# Nanobody edits against Sphingobacterium thioredoxin 1

Target, thioredoxin 1 from Sphingobacterium: MIFLDQKSDKPRFMQFTAAWCGPCRVLNPIVDNIKSQKPAEVDFMRIDVDTQSDIAEEFNIRGVPTIILLDKDGKISWRHTGLASEKEIINQIDSLL

Starting nanobody, numbered sequentially along the chain: QVQLVESGGGSVQAGGSLRLSCAASGTILNFYLVGWFRQAPGKEREGVAALRVGREEPYYADSVKGRFTVSLDNAKNTVYLQMNSLKPEDTALYYCAATRNYRKKGLNPGDYDYWGQGTQVTVSA

Predicted starting complex, target first:
């Protein structure tokens, strides 16, 4: 496992996306805005399911966009497929801080 | 609960045309692959045509290539099967099917999770 069950200094916010995914283009600026507000508290990563398929397979990603939020122990605290609001995402991140 | 609804079936003489429609109770755009299957009495269900939604990648059975066209109308949230130059052997119950797994492609019915009830197409000689 690259990420699952691996300890980290920070929670990891994993955003699974694809070039052909229309809703992903809506989610990207929302996540970018959150990242600008919390740059030191969470590791943000954007994963393309076509070019980084091994990571997508680790989490059994079948749809995009998908958010996986990992705690410091590498356990999934939140898994969400589809769009999410800035408020919902921030609430999930803050629950781990 | 997701439901797929087919429409547009009916009776037509050989050489005629029909257009089948597939809509979801929610939105068809939540699926990554939408396909058309058919089953004639005494035969196994077979794949006819499919479309990877968002990637616009169509698939066709050899028996329908050049005669049938699968397409998406974004404004109407509907996947169509345009059937031209119909033959008596096209007579069957036609099903719409879909999946929310972006990795799926092609015409294997085992890769489709959601199925409609079917619409009858009858082609007379």
């Amino acid at each position: 496992m690259i990420f699952l069950d691996q300890k980290s200094d920070k929670p990891r916010f994993m955003q699974f996306t694809a070039a052909w995914c229309g809703p992903c283009r809506v989610l990207n600026p929302i996540v970018d805005n959150i990242k600008s507000q919390k740059p030191a508290e969470v590791d943000f990563m954007r994963i393309d399911v076509d070019t980084q398929s091994d990571i997508a397979e680790e989490f059994n990603i079948r749809g995009v966009p998908t958010i996986i939020l990992l705690d410091k122990d590498g356990k999934i605290s939140w898994r969400h497929t589809g769009l999410a609001s800035e408020k919902e995402i921030i609430n999930q991140i803050d629950s781990l801080l | 609960q997701v439901q797929l609804v087919e429409s547009g079936g009916g009776s037509v003489q050989a050489g005629g045309s029909l257009r089948l429609s597939c809509a979801a109770s929610g939105t068809i755009l939540n699926f990554y692959l939408v396909g058309w299957f058919r089953q004639a009495p005494g035969k196994e269900r077979e794949g006819v045509a499919a479309l990877r939604v968002g990637r616009e990648e169509p698939y066709y059975a050899d028996s329908v290539k050049g005669r049938f066209t699968v397409s998406l109308d974004n404004a109407k949230n509907t996947v169509y099967l345009q059937m031209n130059s119909l033959k008596p052997e096209d007579t069957a119950l036609y099903y719409c099917a879909a999946t929310r797994n972006y990795r799926k492609k092609g015409l294997n019915p085992g890769d489709y999770d959601y199925w409609g009830q079917g619409t009858q197409v009858t082609v007379s000689a």

All structures and binding effects described here are computed predictions, not laboratory measurements.

## CDR3 and the target's R62 loop

The first mutant, L29→D + N101→D, has higher predicted affinity than the starting nanobody and becomes the working design. In CDR1, L29 has no steady contact, while D29 grazes target P23. In CDR3, residue 101 lies against target R62 both before and after, but aspartate adds a negative charge beside that positive side chain. This pairing is a plausible source of the gain, although the edits are not tested separately. The gain comes despite binder R103 losing its hydrogen bond to the backbone of target I61.

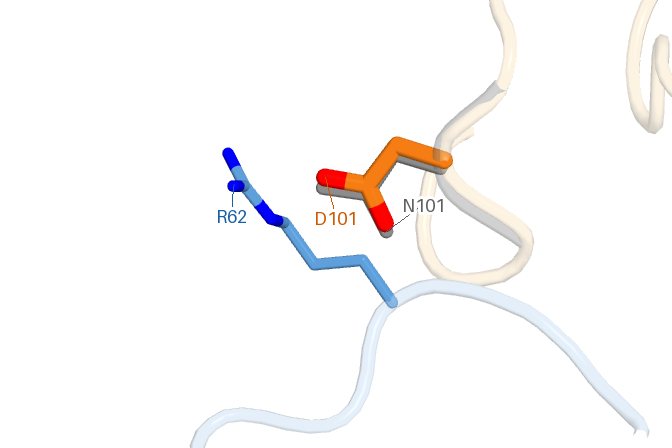
N101→D beside target R62, with the old side chain in gray, the new one in orange and the target in blue. Only one of the repeated predictions is pictured each time, with dashes for its possible hydrogen bonds; the description keeps to bonds found in a majority of the models.

Y32→H + V53→I + Y102→W is predicted to be severely damaging, and the working design stays as it is. V53 in CDR2 has no steady contact, but the two tyrosines have plenty. Binder Y32 rests on target W20 and G63 and hydrogen-bonds to the backbone of V64. Binder Y102 touches target W20, V49, I61, R62 and G63, and forms a backbone-to-backbone hydrogen bond with R62. The mutant cannot be placed reliably, perhaps because a smaller ring at 32 and a larger one at 102 spoil that fit.

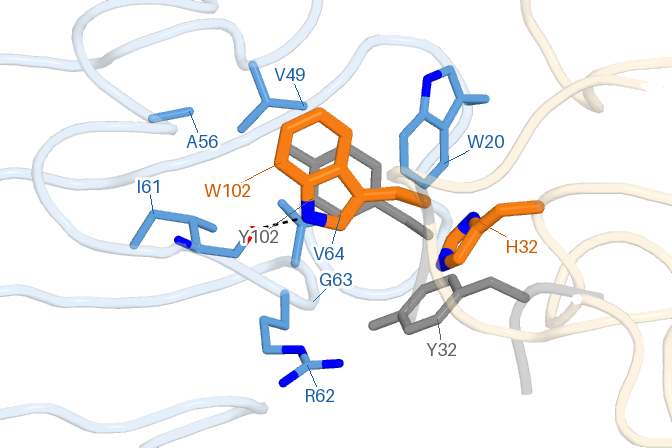
Y102→W and Y32→H with target W20, V49, A56, I61, R62, G63 and V64.

For E57→S + D101→N, predicted affinity is far lower, so neither edit is kept. E57 in CDR2 has no steady partner, whereas D101 sits against target R62. Asparagine keeps roughly the same shape but removes the charge, which makes it the natural suspect. Still, the starting nanobody docks with N101 and this mutant has no dependable binding position, so asparagine alone may not explain the result.

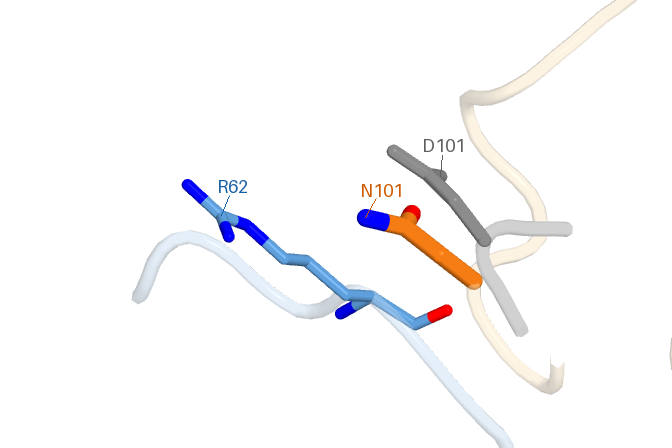
D101→N next to target R62.

Y32→F + D101→N + R103→W ranks far lower in the predictions and is dropped. Phenylalanine lacks the hydroxyl that Y32 probably uses to reach the backbone of target V64, and the negative charge at 101 disappears again. Binder R103 lies against target R62, positive beside positive, so replacing it might seem helpful. Any such relief fails to rescue this combination, whose placement on the target is uncertain.

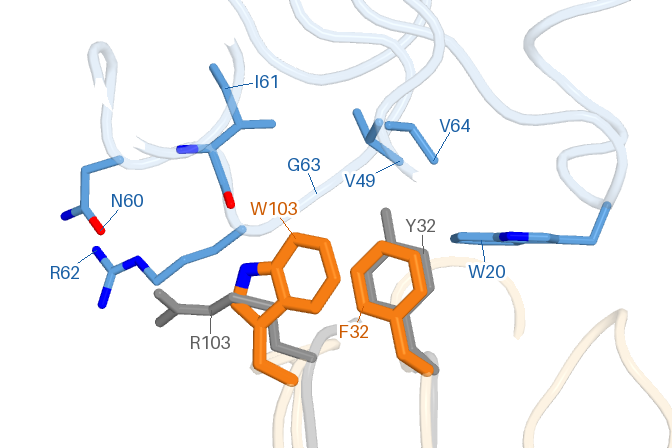
R103→W and Y32→F laid onto the working design's pose, with target W20, V49, N60, I61, R62, G63 and V64.

## CDR1, CDR2 and the rim of the site

N30→L + E57→T is predicted to be tolerated, ranking about level with the working design, and is not adopted. N30 in CDR1 has no steady contact, while leucine just brushes target V64 and G82. Binder D29 also settles against target P23, and residue 57 stays without a steady partner. These small additions at the rim apparently amount to little.

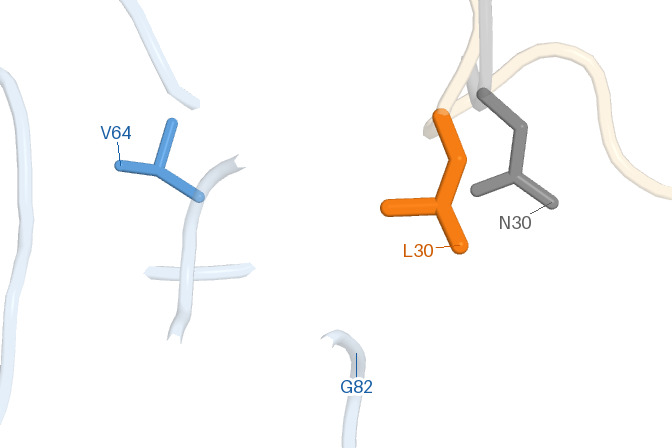
N30→L near target V64 and G82.

The predicted effect of R55→Y + D101→Y is strongly negative, and the mutant is discarded. R55 in CDR2 lies against target W20, a suitable partner because arginine can spread its flat, charged end over an aromatic ring. D101 meets target R62. Two bulky, neutral tyrosines replace both contacts at once, and no reliable complex emerges, so the blame cannot be divided.

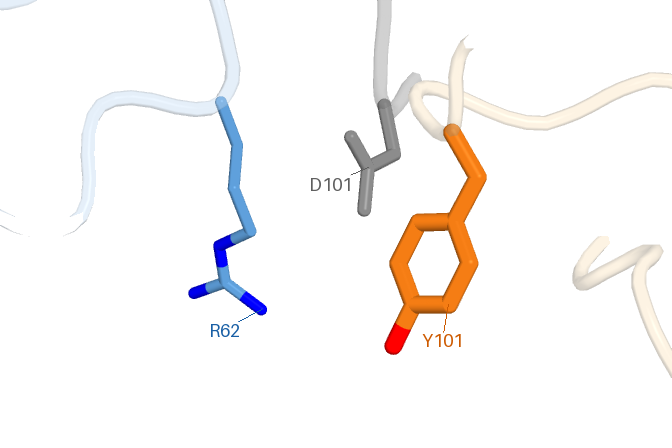
D101→Y laid onto the working design's pose, beside target R62.

N30→L + P58→T + N108→G is expected to enhance affinity, and all three edits enter the working design. Where N30 had no steady partner, L30 now rests against T81 on a target strand, and threonine's methyl group offers a reasonable surface for leucine. Residues 58 in CDR2 and 108 in CDR3 have no steady contact before or after. Since N30→L gave no gain alongside E57→T, these two edits may help by changing how the loops sit, but that is an inference.

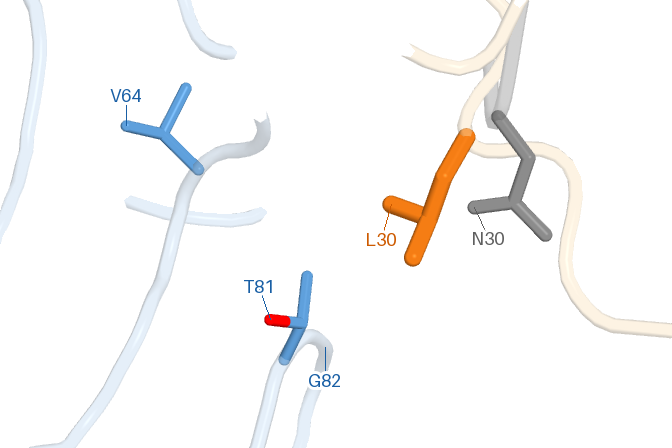
N30→L with target V64, T81 and G82.

With R52→L + R100→S, predicted affinity is lower, and the working design is unchanged. Residue 52 in CDR2 has no steady contact as either arginine or leucine. In CDR3, R100 skims target R62 and G63, while the shorter serine skims only R62. Such a small change in contacts does not explain the loss.

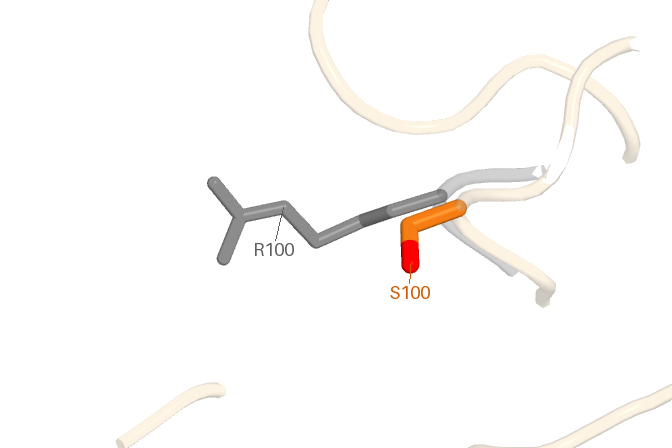
R100→S, with no target residue close enough to be drawn.

## The tyrosines and their loop neighbors

L30→T + Y32→W + Y102→W is expected to reduce affinity sharply and is set aside. Threonine shortens the side chain that reaches target T81, and both tyrosines beside target W20 become larger and lose their hydroxyls. The mutant has no trustworthy docked position. A likely reading is that extra aromatic surface is of little use when its shape does not suit the space along the target loop.

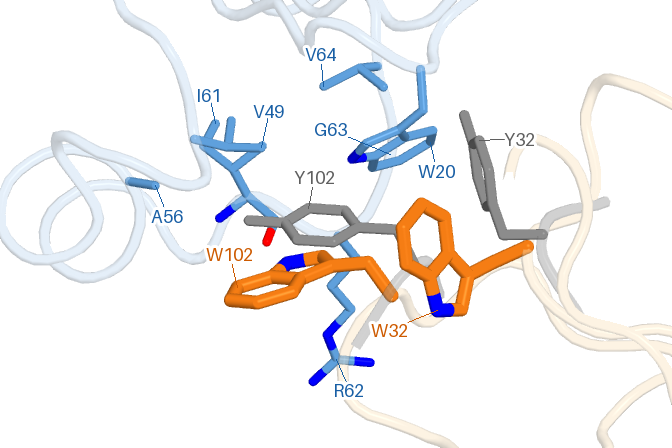
Y102→W and Y32→W laid onto the working design's pose, with target W20, V49, A56, I61, R62, G63 and V64.

L30→Y + Y102→V also ranks far lower in the predictions and is not kept. A larger ring replaces the leucine on target T81, while a short, branched valine replaces the tyrosine that spans target W20, V49 and I61 through G63. Valine probably cannot cover that surface, and the binding position becomes uncertain. Mutants with either a larger or a smaller residue at 102 have now fared badly, suggesting a need for tyrosine's particular shape.

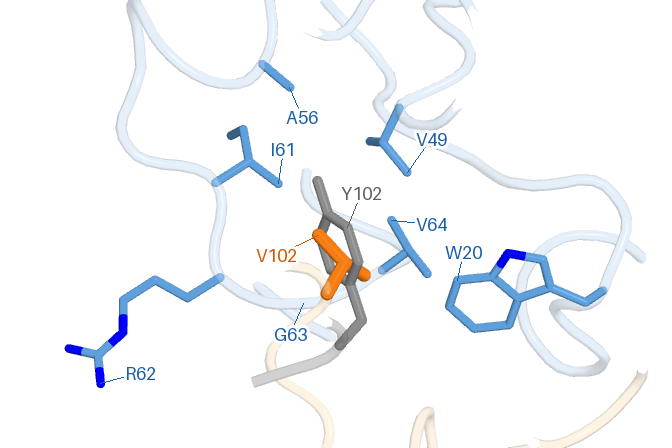
Y102→V with target W20, V49, A56, I61, R62, G63 and V64.

The predicted effect of E57→T + R100→S + K105→R is negative, so the working design stands. Residue 57, and residue 105 in CDR3, have no steady target contact in either form. S100 again keeps a light touch on target R62 and gives up the one on G63. The contacts offer no clear reason for the drop.

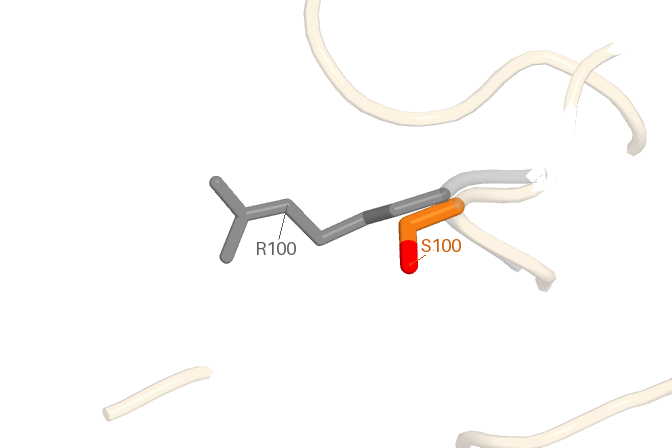
The R100→S edit, without any target residue near enough to show.

Y32→V + D101→W is predicted to be highly damaging and goes no further. Valine has neither the ring that lies on target W20 and G63 nor a hydroxyl to offer the backbone of V64. Tryptophan puts a large neutral group where a small acid meets target R62. Either change could account for the failure to find a credible complex.

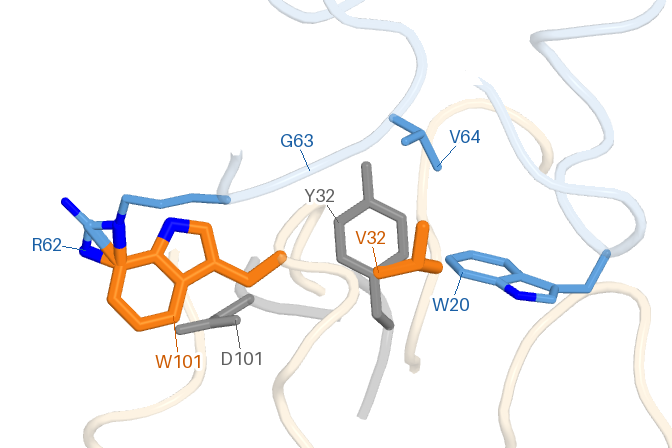
Y32→V and D101→W with target W20, R62, G63 and V64.

F31→I + R100→S is predicted to be advantageous, and this mutant becomes the working design. Residue 31 in CDR1 has no steady contact before or after, and S100 once more retains only a glancing contact with target R62. The contacts do not explain the gain. Because R100→S also appears in two lower-ranking mutants, its value may depend on the accompanying edits. Isoleucine could help indirectly by positioning binder L30 and Y32 on either side of it.

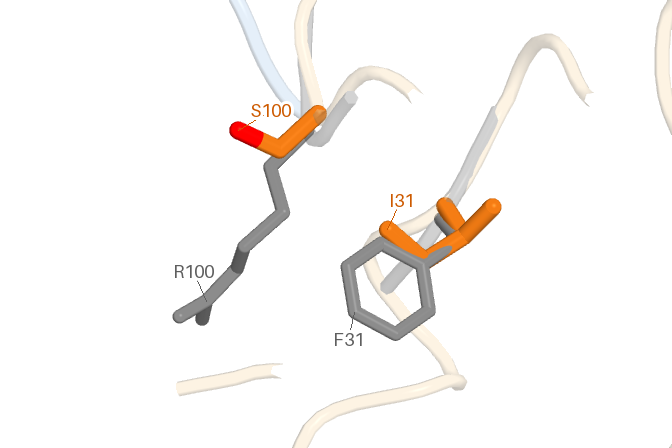
R100→S and F31→I, with no target residue within drawing range.

## Charged side chains around target R62, W20 and P23

Predicted affinity falls steeply for R55→K + D101→F, and both edits are left behind. Lysine preserves the positive charge beside target W20 but lacks arginine's flat end, while phenylalanine removes the negative charge beside target R62. The mutant cannot be docked with confidence. Since position 101 changes too, this does not establish whether lysine could serve at 55.

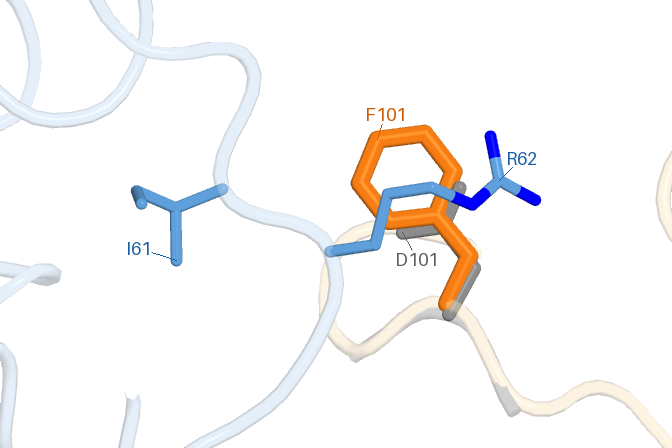
D101→F with target I61 and R62.

D29→L + D101→N, which restores two starting residues, is expected to reduce affinity greatly and is not adopted. Here the contacts can still be compared: L29 rests on target P23 as D29 does, and N101 rests on target R62 as D101 does. Binder Y102 and R103 even gain hydrogen bonds to the backbone of target I61. Additional hydrogen bonds therefore need not mean a better design. The lost negative charge, probably that beside R62 above all, seems to matter more.

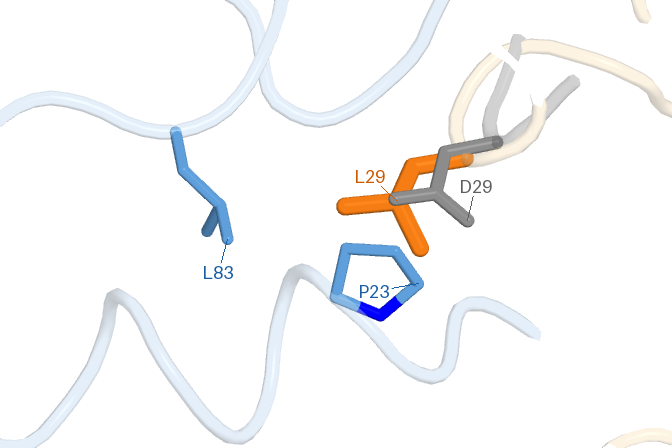
D29→L near target P23 and L83.

D101→E + R103→D ranks far lower in the predictions, leaving the working design in place. On charge alone it looks attractive, since 101 stays acidic and the arginine next to target R62 becomes an acid too. Yet no convincing binding position results. Glutamate may be too long for the spot D101 occupies, or R103's contact with R62 may be worth more than the repulsion costs.

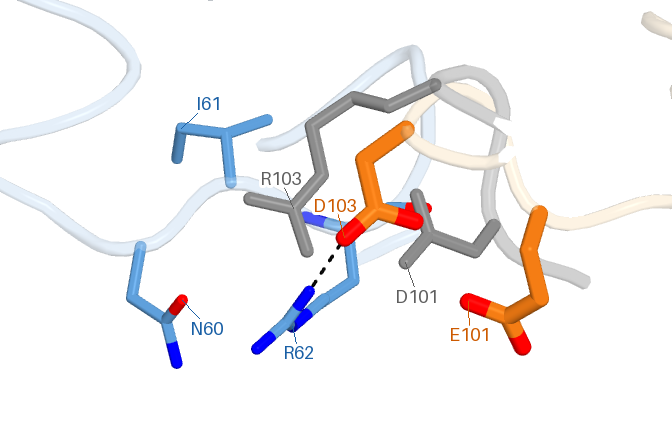
R103→D and D101→E with target N60, I61 and R62.

For D101→S + Y102→D, the predicted effect is strongly negative, and the mutant is discarded. The acid moves one position along CDR3, leaving a small neutral serine in place of target R62's partner. Aspartate at 102 could in principle keep the backbone hydrogen bond, but it is a poor match for the nonpolar side chains of target W20, V49 and I61. That may be why the mutant has no reliable placement.

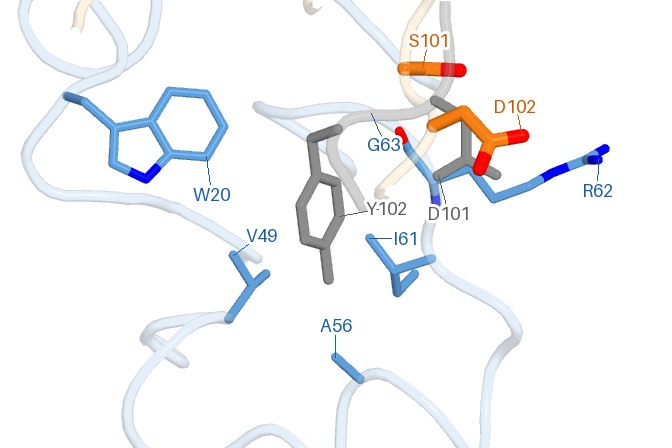
Y102→D and D101→S laid onto the working design's pose, with target W20, V49, A56, I61, R62 and G63.

L30→N + D101→N + R103→G is predicted to be very damaging and is not carried forward. It removes the leucine against target T81, the negative charge beside target R62 and the arginine that also lies on R62. Glycine may loosen CDR3 as well. With the docked position uncertain, these possible costs cannot be separated.

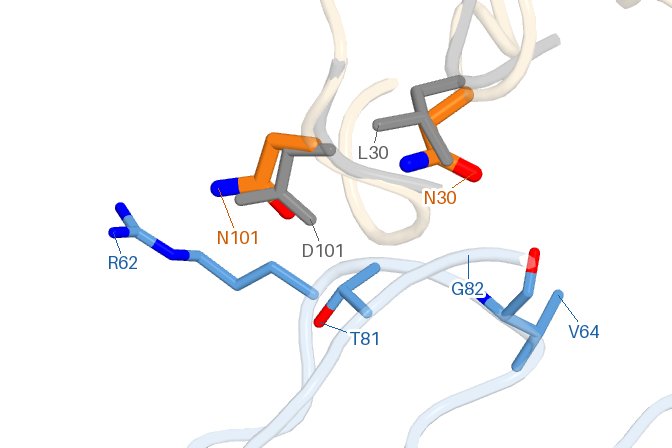
L30→N and D101→N laid onto the working design's pose, with target R62, V64, T81 and G82.

## The interface as a whole

The best design carries L29→D + N30→L + F31→I + P58→T + R100→S + N101→D + N108→G. Its predicted affinity is far higher than that of the starting nanobody, and its interface is modelled with confidence.

Its sequence is: QVQLVESGGGSVQAGGSLRLSCAASGTIDLIYLVGWFRQAPGKEREGVAALRVGREETYYADSVKGRFTVSLDNAKNTVYLQMNSLKPEDTALYYCAATSDYRKKGLGPGDYDYWGQGTQVTVSA

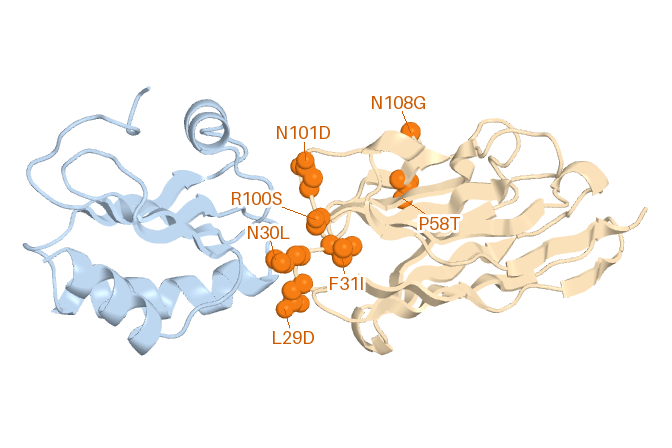
The whole final complex, with the target in pale blue, the binder in pale orange and the side chains that differ from the start as orange spheres.

The predictions favor a binder that covers target W20 and the loop from I61 to V64 with two tyrosines. Y32 supplies a ring and a hydrogen bond to the V64 backbone, while Y102 reaches from W20 and V49 to the loop and pairs with the R62 backbone. Beside them, the preferred arrangement has a short acid, D101, against target R62, with R55 on target W20 and R103 also on R62 despite the like charge. At the rim, it has D29 on target P23 and a medium-sized nonpolar residue, L30, on target T81.

The predictions argue against resizing either tyrosine, making 101 neutral or bulky, or rearranging the charges around target R62 without regard to shape. Every mutant that replaces Y32, D101 or Y102 ranks far lower, though each carries other edits too, so no single requirement is isolated. The safer places to explore appear to be the rim and the loop positions with little direct contact, where the predicted outcome depends on the combination of edits.